# Mutating a minibinder against a DUF3617 family protein

The target, a DUF3617 family protein from Sphingomonadales: MRLRFAIPLMLVPFSAEAQPAPDLKALQGFAPGAWQVTAIGGQSSSSQCLQDSAALLMGGRPGAQCSFSIIADSADSGTVTYRCSSGRSGRTSIRRDAKGIFTVDAQGLENGHPFQDRSEWRRSGGC

The starting binder, 83 residues long: SEEFFQDFMEFVLSQEDYLDNIDPLEMFRRFLERRRRRGEGGGARGFDEEKAARTYRRAMERMPDINNPFMAAYIYMAALLAA

The site lies mostly on the target's strands. The binder's first helix and the following loop meet target R83, S89, G90, R91, Q107 and L109, while its fifth helix covers target G108, L109 and P114. All structures and binding effects here come from computation, not measurement.

Each design mutates the running best, initially the starting binder, and is compared with it.

## F5I and F70Y

Q: What happens with isoleucine in the binder's first helix and an added hydroxyl in its fifth?

A: Predicted binding is weaker. Binder F5 only grazes target G112, whereas F70 rests on G108, L109 and P114. The hydroxyl may suit that nonpolar patch poorly, but the design has no reliable pose, and either mutation could be responsible.

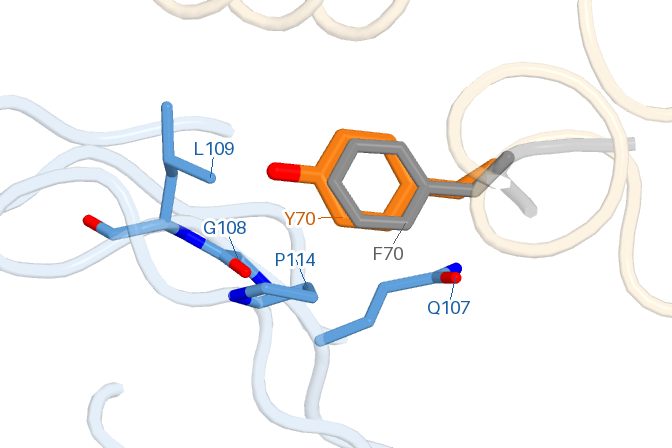
F70Y near target G108, L109 and P114, with the old side chain gray, the new one orange and target residues blue. Dashes in these pictures mark polar contacts in a single prediction; the discussion ignores those that don't recur across predictions.

## E10Q

Q: Can a neutral amide replace the binder's glutamate in the first helix?

A: Computed binding goes down. E10 forms a salt bridge with target R83, and hydrogen-bonds to and packs against S89. Glutamine has a similar shape yet leaves the placement uncertain, suggesting that the negative charge matters.

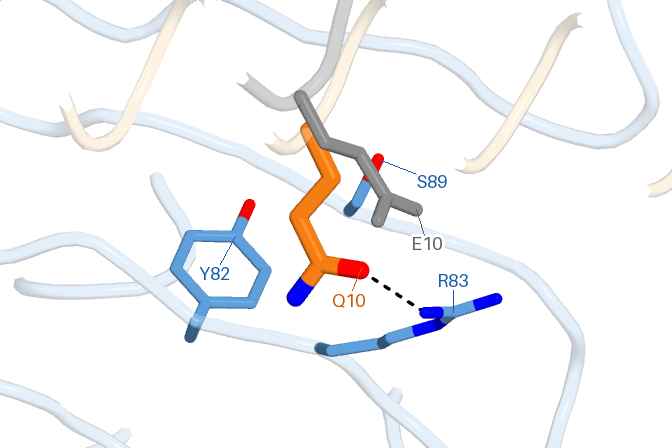
E10Q beside target R83 and S89.

## E10R and Y18V

Q: What about reversing that charge and shortening a tyrosine in the binder's loop?

A: The design underperforms in silico, with no dependable pose. Arginine would face the like charge of target R83. Valine lacks both the ring that Y18 lays against target R91 and Q107 and its hydrogen bond to Q107. Either could hurt.

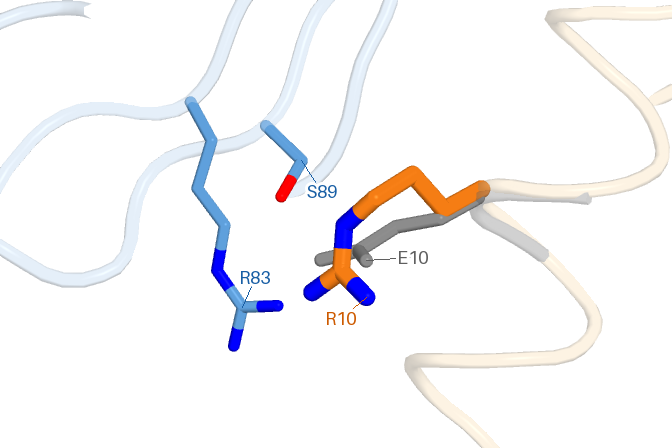
E10R, overlaid on the earlier pose, with target R83 and S89.

## E10R and L13Q

Q: How does the same reversal fare with a polar residue one helical turn along?

A: Predicted affinity falls. Binder L13 packs against target G90 and R91, with a backbone hydrogen bond to R91. Glutamine may fit there less well, but the salt bridge is also sacrificed, and no clear pose emerges to separate the effects.

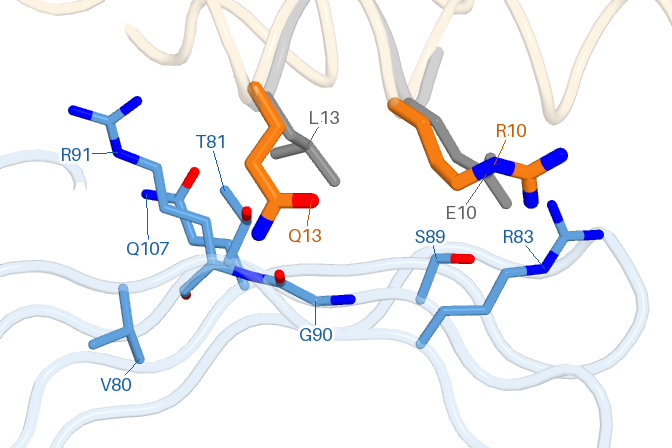
L13Q and E10R, overlaid on the earlier pose, near target R83, S89, G90 and R91.

## F70Y and Y74I

Q: What if the binder's fifth helix gains a tyrosine at 70 and loses one at 74?

A: Computed binding drops, and the docking is uncertain. Both original rings lie against target P114, and prolines often pair well with aromatics. Isoleucine gives up that pairing, though F70Y may also contribute.

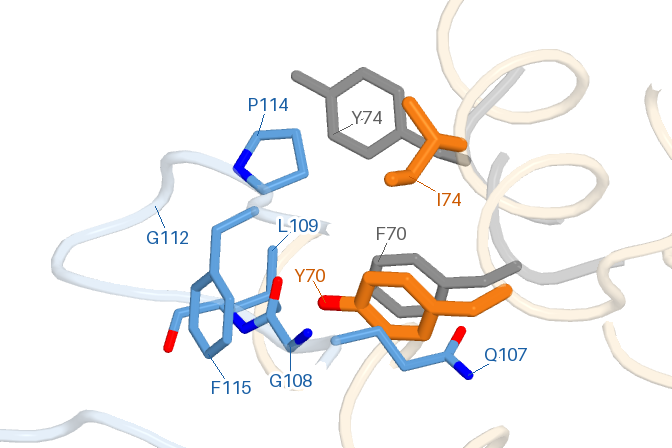
F70Y and Y74I around target G108, L109 and P114.

## F70L

Q: How does leucine alone do at binder position 70?

A: It outperforms phenylalanine in silico and becomes the running best. L70 keeps target G108 and P114 but lets go of L109. Meanwhile, binder L13 trades target G90 for S89 and G108. A smaller nonpolar side chain may let the binder settle more comfortably against the strands.

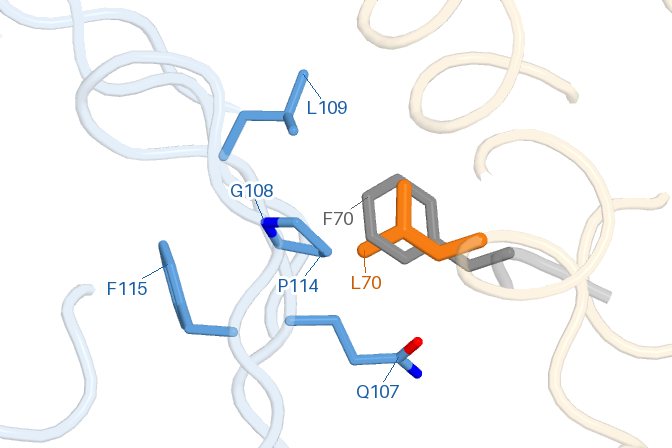
F70L beside target G108, L109 and P114.

## L13Q and Y74L

Q: With L70 in place, what follows from glutamine at binder position 13 and leucine at 74?

A: Predicted binding is much weaker. L13 now packs against target S89, R91 and G108, and Y74 against P114. Making one polar and removing the other's ring could loosen both helices' hold, but no trustworthy pose shows how.

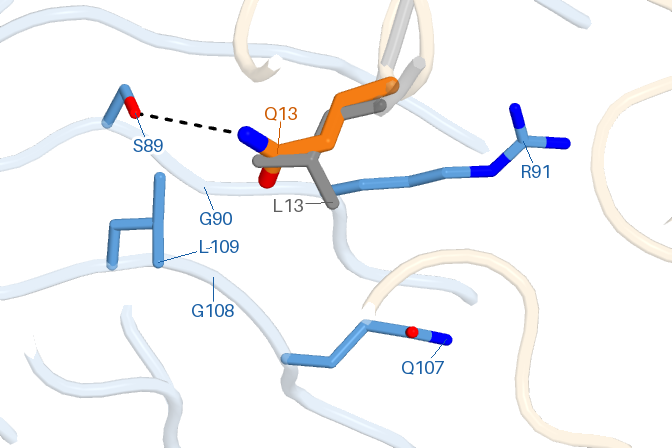
L13Q among target S89, R91 and G108.

## E10T and Y74Q

Q: Can neutral polar residues serve at binder positions 10 and 74?

A: The pair underperforms in silico and finds no settled placement. Threonine cannot form the salt bridge with target R83, and glutamine offers P114 no ring. This agrees with E10Q, without isolating either mutation.

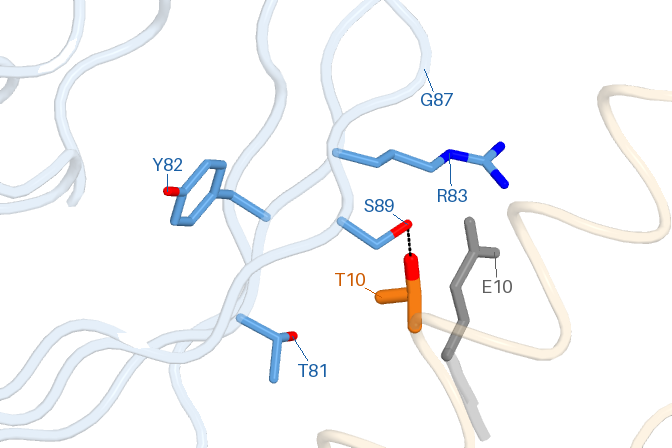
E10T near target R83 and S89.

## N68V and M71L

Q: What do branched nonpolar residues do just before and within the binder's fifth helix?

A: Predicted affinity falls sharply. In the running best, N68 hydrogen-bonds to target Q107 and Q116, which valine's side chain cannot do. Leucine also reshapes the contact M71 makes with P114. With the pose unresolved, the cost cannot be divided between them.

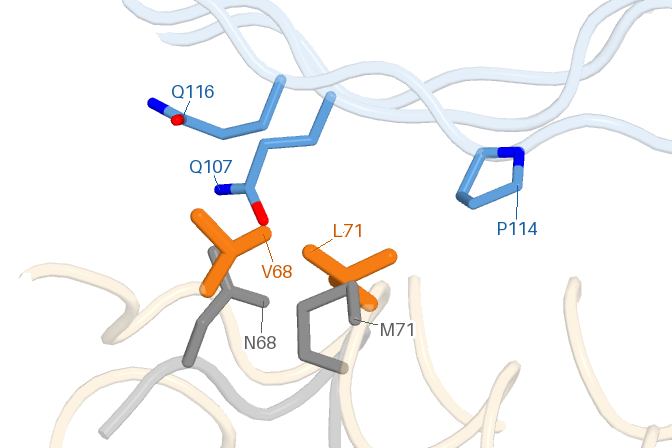
N68V and M71L near target Q107, P114 and Q116.

## Q6E

Q: What if an amide in the binder's first helix becomes an acid?

A: Computed binding goes down, leaving no convincing pose. Q6 hydrogen-bonds to the backbone of target G87. Glutamine can donate a hydrogen bond and charged glutamate cannot, so a donor is plausibly needed here.

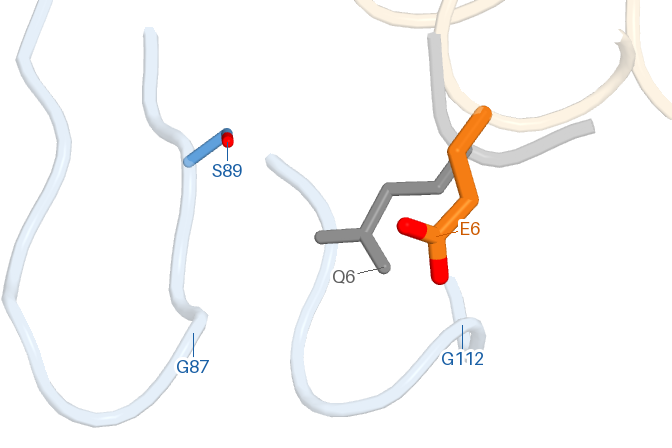
Q6E beside target G87 and S89.

## Q15F and L70K

Q: How does the binder take an aromatic in its loop and a charge at 70?

A: It underperforms by a wide margin in silico, and its position is unclear. Q15 has a backbone hydrogen bond to target R91, which a bulky ring might disturb. Lysine brings charge to where L70 meets nonpolar G108 and P114. Both explanations remain possible.

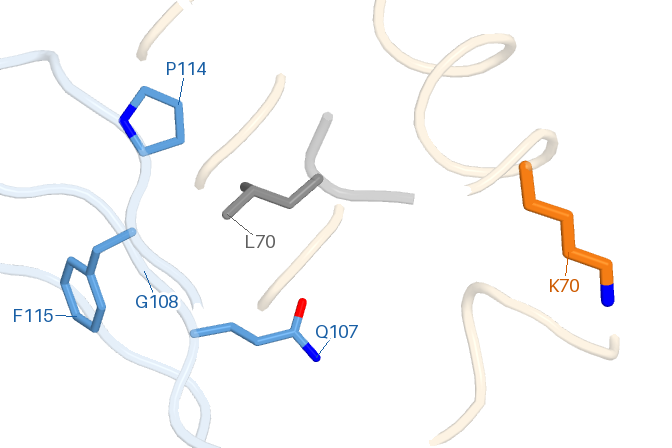
L70K, overlaid on the earlier pose, near target G108 and P114.

## M9F

Q: What does a ring do in place of the methionine in the binder's first helix?

A: Predicted binding is weaker. F9 touches target L109 as M9 does, but other contacts shift. Binder Q6 gains target R83, L13 swaps G108 for G90, and both L70 and Y74 lose P114. The rigid ring may nudge the fifth helix off that proline.

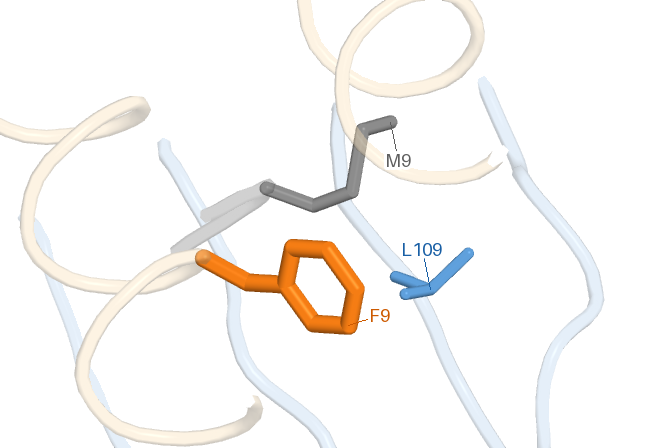
M9F beside target L109.

## F5Q and Y18L

Q: What comes of replacing the binder's aromatics at 5 and 18?

A: Predicted affinity falls. Q5 has no lasting target contact, while L18 only brushes R91 and Q107, without tyrosine's hydrogen bond. Binder Q6 and N68 lose their bonds to G87 and Q107, respectively, and E10 packs less against S89. New packing on target L109 and Q116 apparently does not compensate. Y18L looks the likelier cause, but is not tested alone.

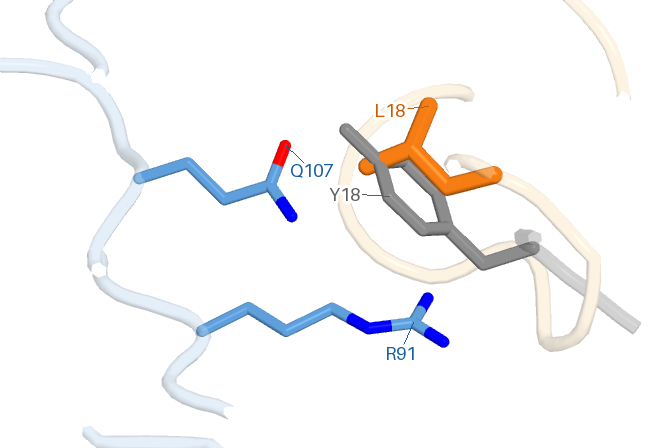
Y18L with target R91 and Q107.

## Q6M and L13E

Q: What if the binder's first helix turns nonpolar at 6 and acidic at 13?

A: Computed binding goes down steeply, with no credible pose. Methionine cannot reproduce the hydrogen bond from Q6 to target G87. Glutamate, despite nearby R91, puts charge where leucine packs closely against the strands. Either could be costly.

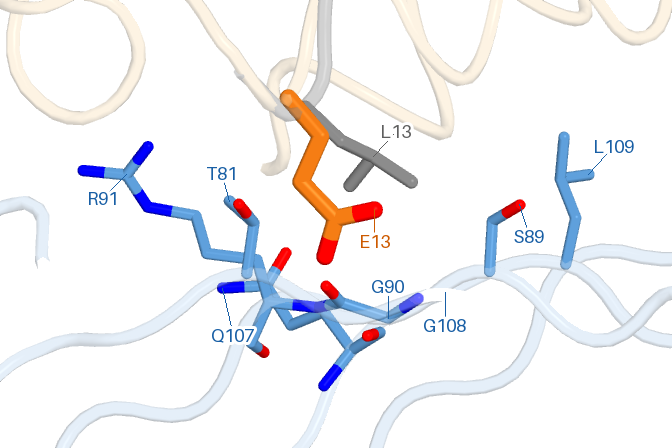
L13E, overlaid on the earlier pose, near target S89, R91 and G108.

## R38Q

Q: What does removing a charge from the binder's second helix do?

A: Predicted binding is essentially unchanged, so the running best stays. Neither arginine nor glutamine makes a persistent contact with the target, which fits the neutral result.

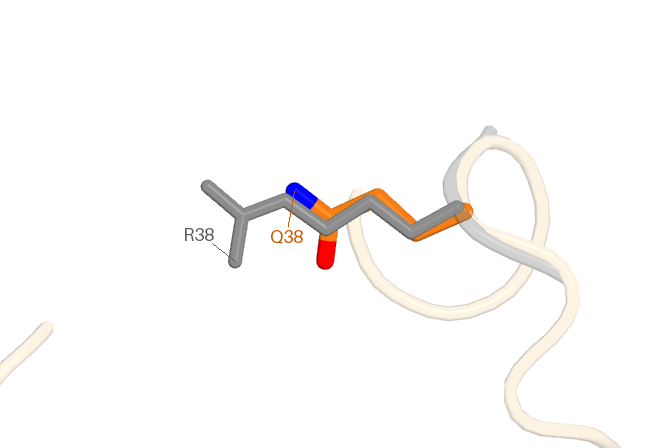
R38Q, with no target residue close enough to draw.

## E40Q and M71Y

Q: How about an amide in the binder's third helix and a tyrosine in its fifth?

A: Predicted affinity rises, and both mutations join the running best. Position 40 has no stable target contact before or after. M71 simply packs against target P114, whereas Y71 also hydrogen-bonds to its backbone and reaches F115. Binder Q6 adds a hydrogen bond to S89, and L13 regains G90. The tyrosine is the plausible source of the gain, though E40Q cannot be excluded.

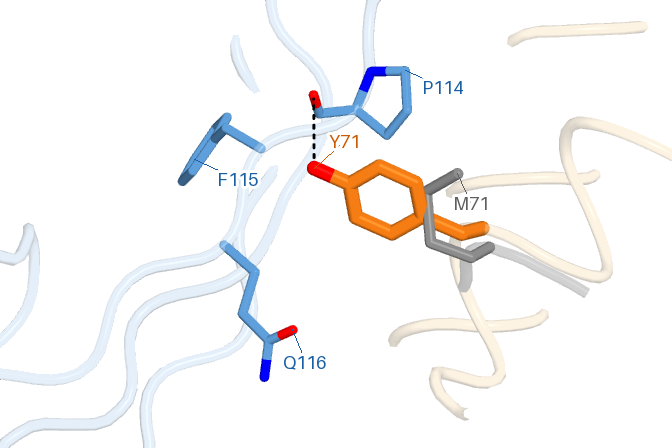
M71Y near target P114 and F115.

## L19E and R34E

Q: What happens with glutamates in the binder's loop and second helix?

A: Computed binding goes up, making this the running best. Neither original residue holds a target contact, and E34 makes none either. E19 sits near target D105, a like charge that would ordinarily repel it. The contacts do not explain this gain.

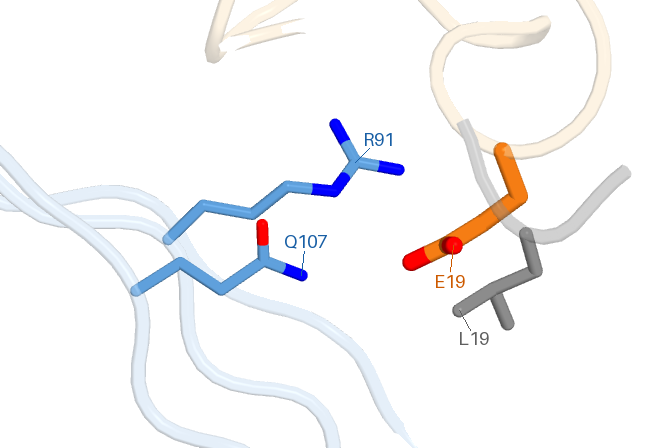
L19E near target R91 and Q107.

## Q6F

Q: Can phenylalanine take binder position 6?

A: Predicted binding is far weaker, and no firm pose remains. Q6 now hydrogen-bonds to target S89 and the G87 backbone, and phenylalanine's ring can do neither. Together with Q6E and the design containing Q6M, this suggests a preference for the neutral amide.

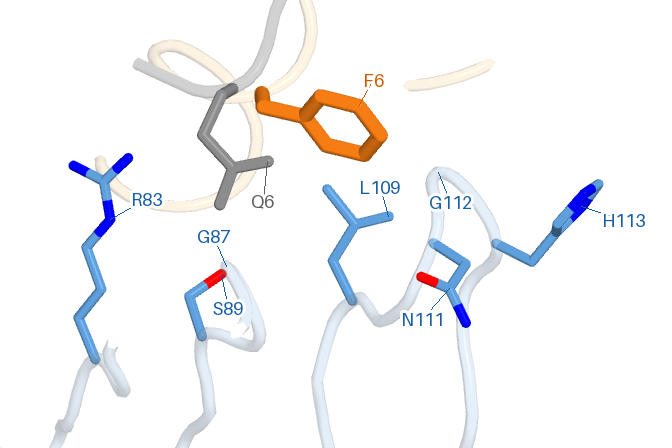
Q6F, overlaid on the earlier pose, near target G87 and S89.

## What this target wants from a binder

The overall best design: SEEFFQDFMEFVLSQEDYEDNIDPLEMFRRFLEERRRRGQGGGARGFDEEKAARTYRRAMERMPDINNPLYAAYIYMAALLAA

It carries L19E, R34E, E40Q, F70L and M71Y. It far outperforms the starting binder in silico, and its interface is predicted with confidence.

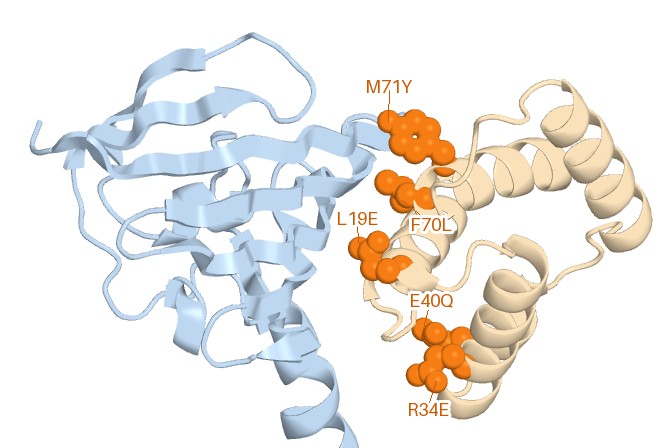
The final complex, with the target pale blue, the binder pale orange and side chains that differ from the start as orange spheres.

In the binder's first helix, the predictions favor glutamine at 6 for target G87 and S89, an acid at 10 for R83, and flexible methionine at 9 against L109. In the fifth helix, they favor leucine over phenylalanine at 70, against G108 and P114. Each of these preferences rests on a single mutation tested alone.

Paired mutations give more tentative support to binder L13 against the target's S89–R91 stretch, Y18 against R91 and Q107, N68 bonding to Q107 and Q116, and tyrosines at 71 and 74. These tyrosines flank target P114 in the final model, where Y71 bonds to its backbone and Y74 to H113. Binder F5 and Q15 also contribute contacts, to L109 and R91 respectively.

The predictions argue against losing the charge at binder position 10, replacing the amide at 6 or putting a ring at 9. Less certainly, they discourage polar residues at 13 and 70 and removing the rings at 18 and 74.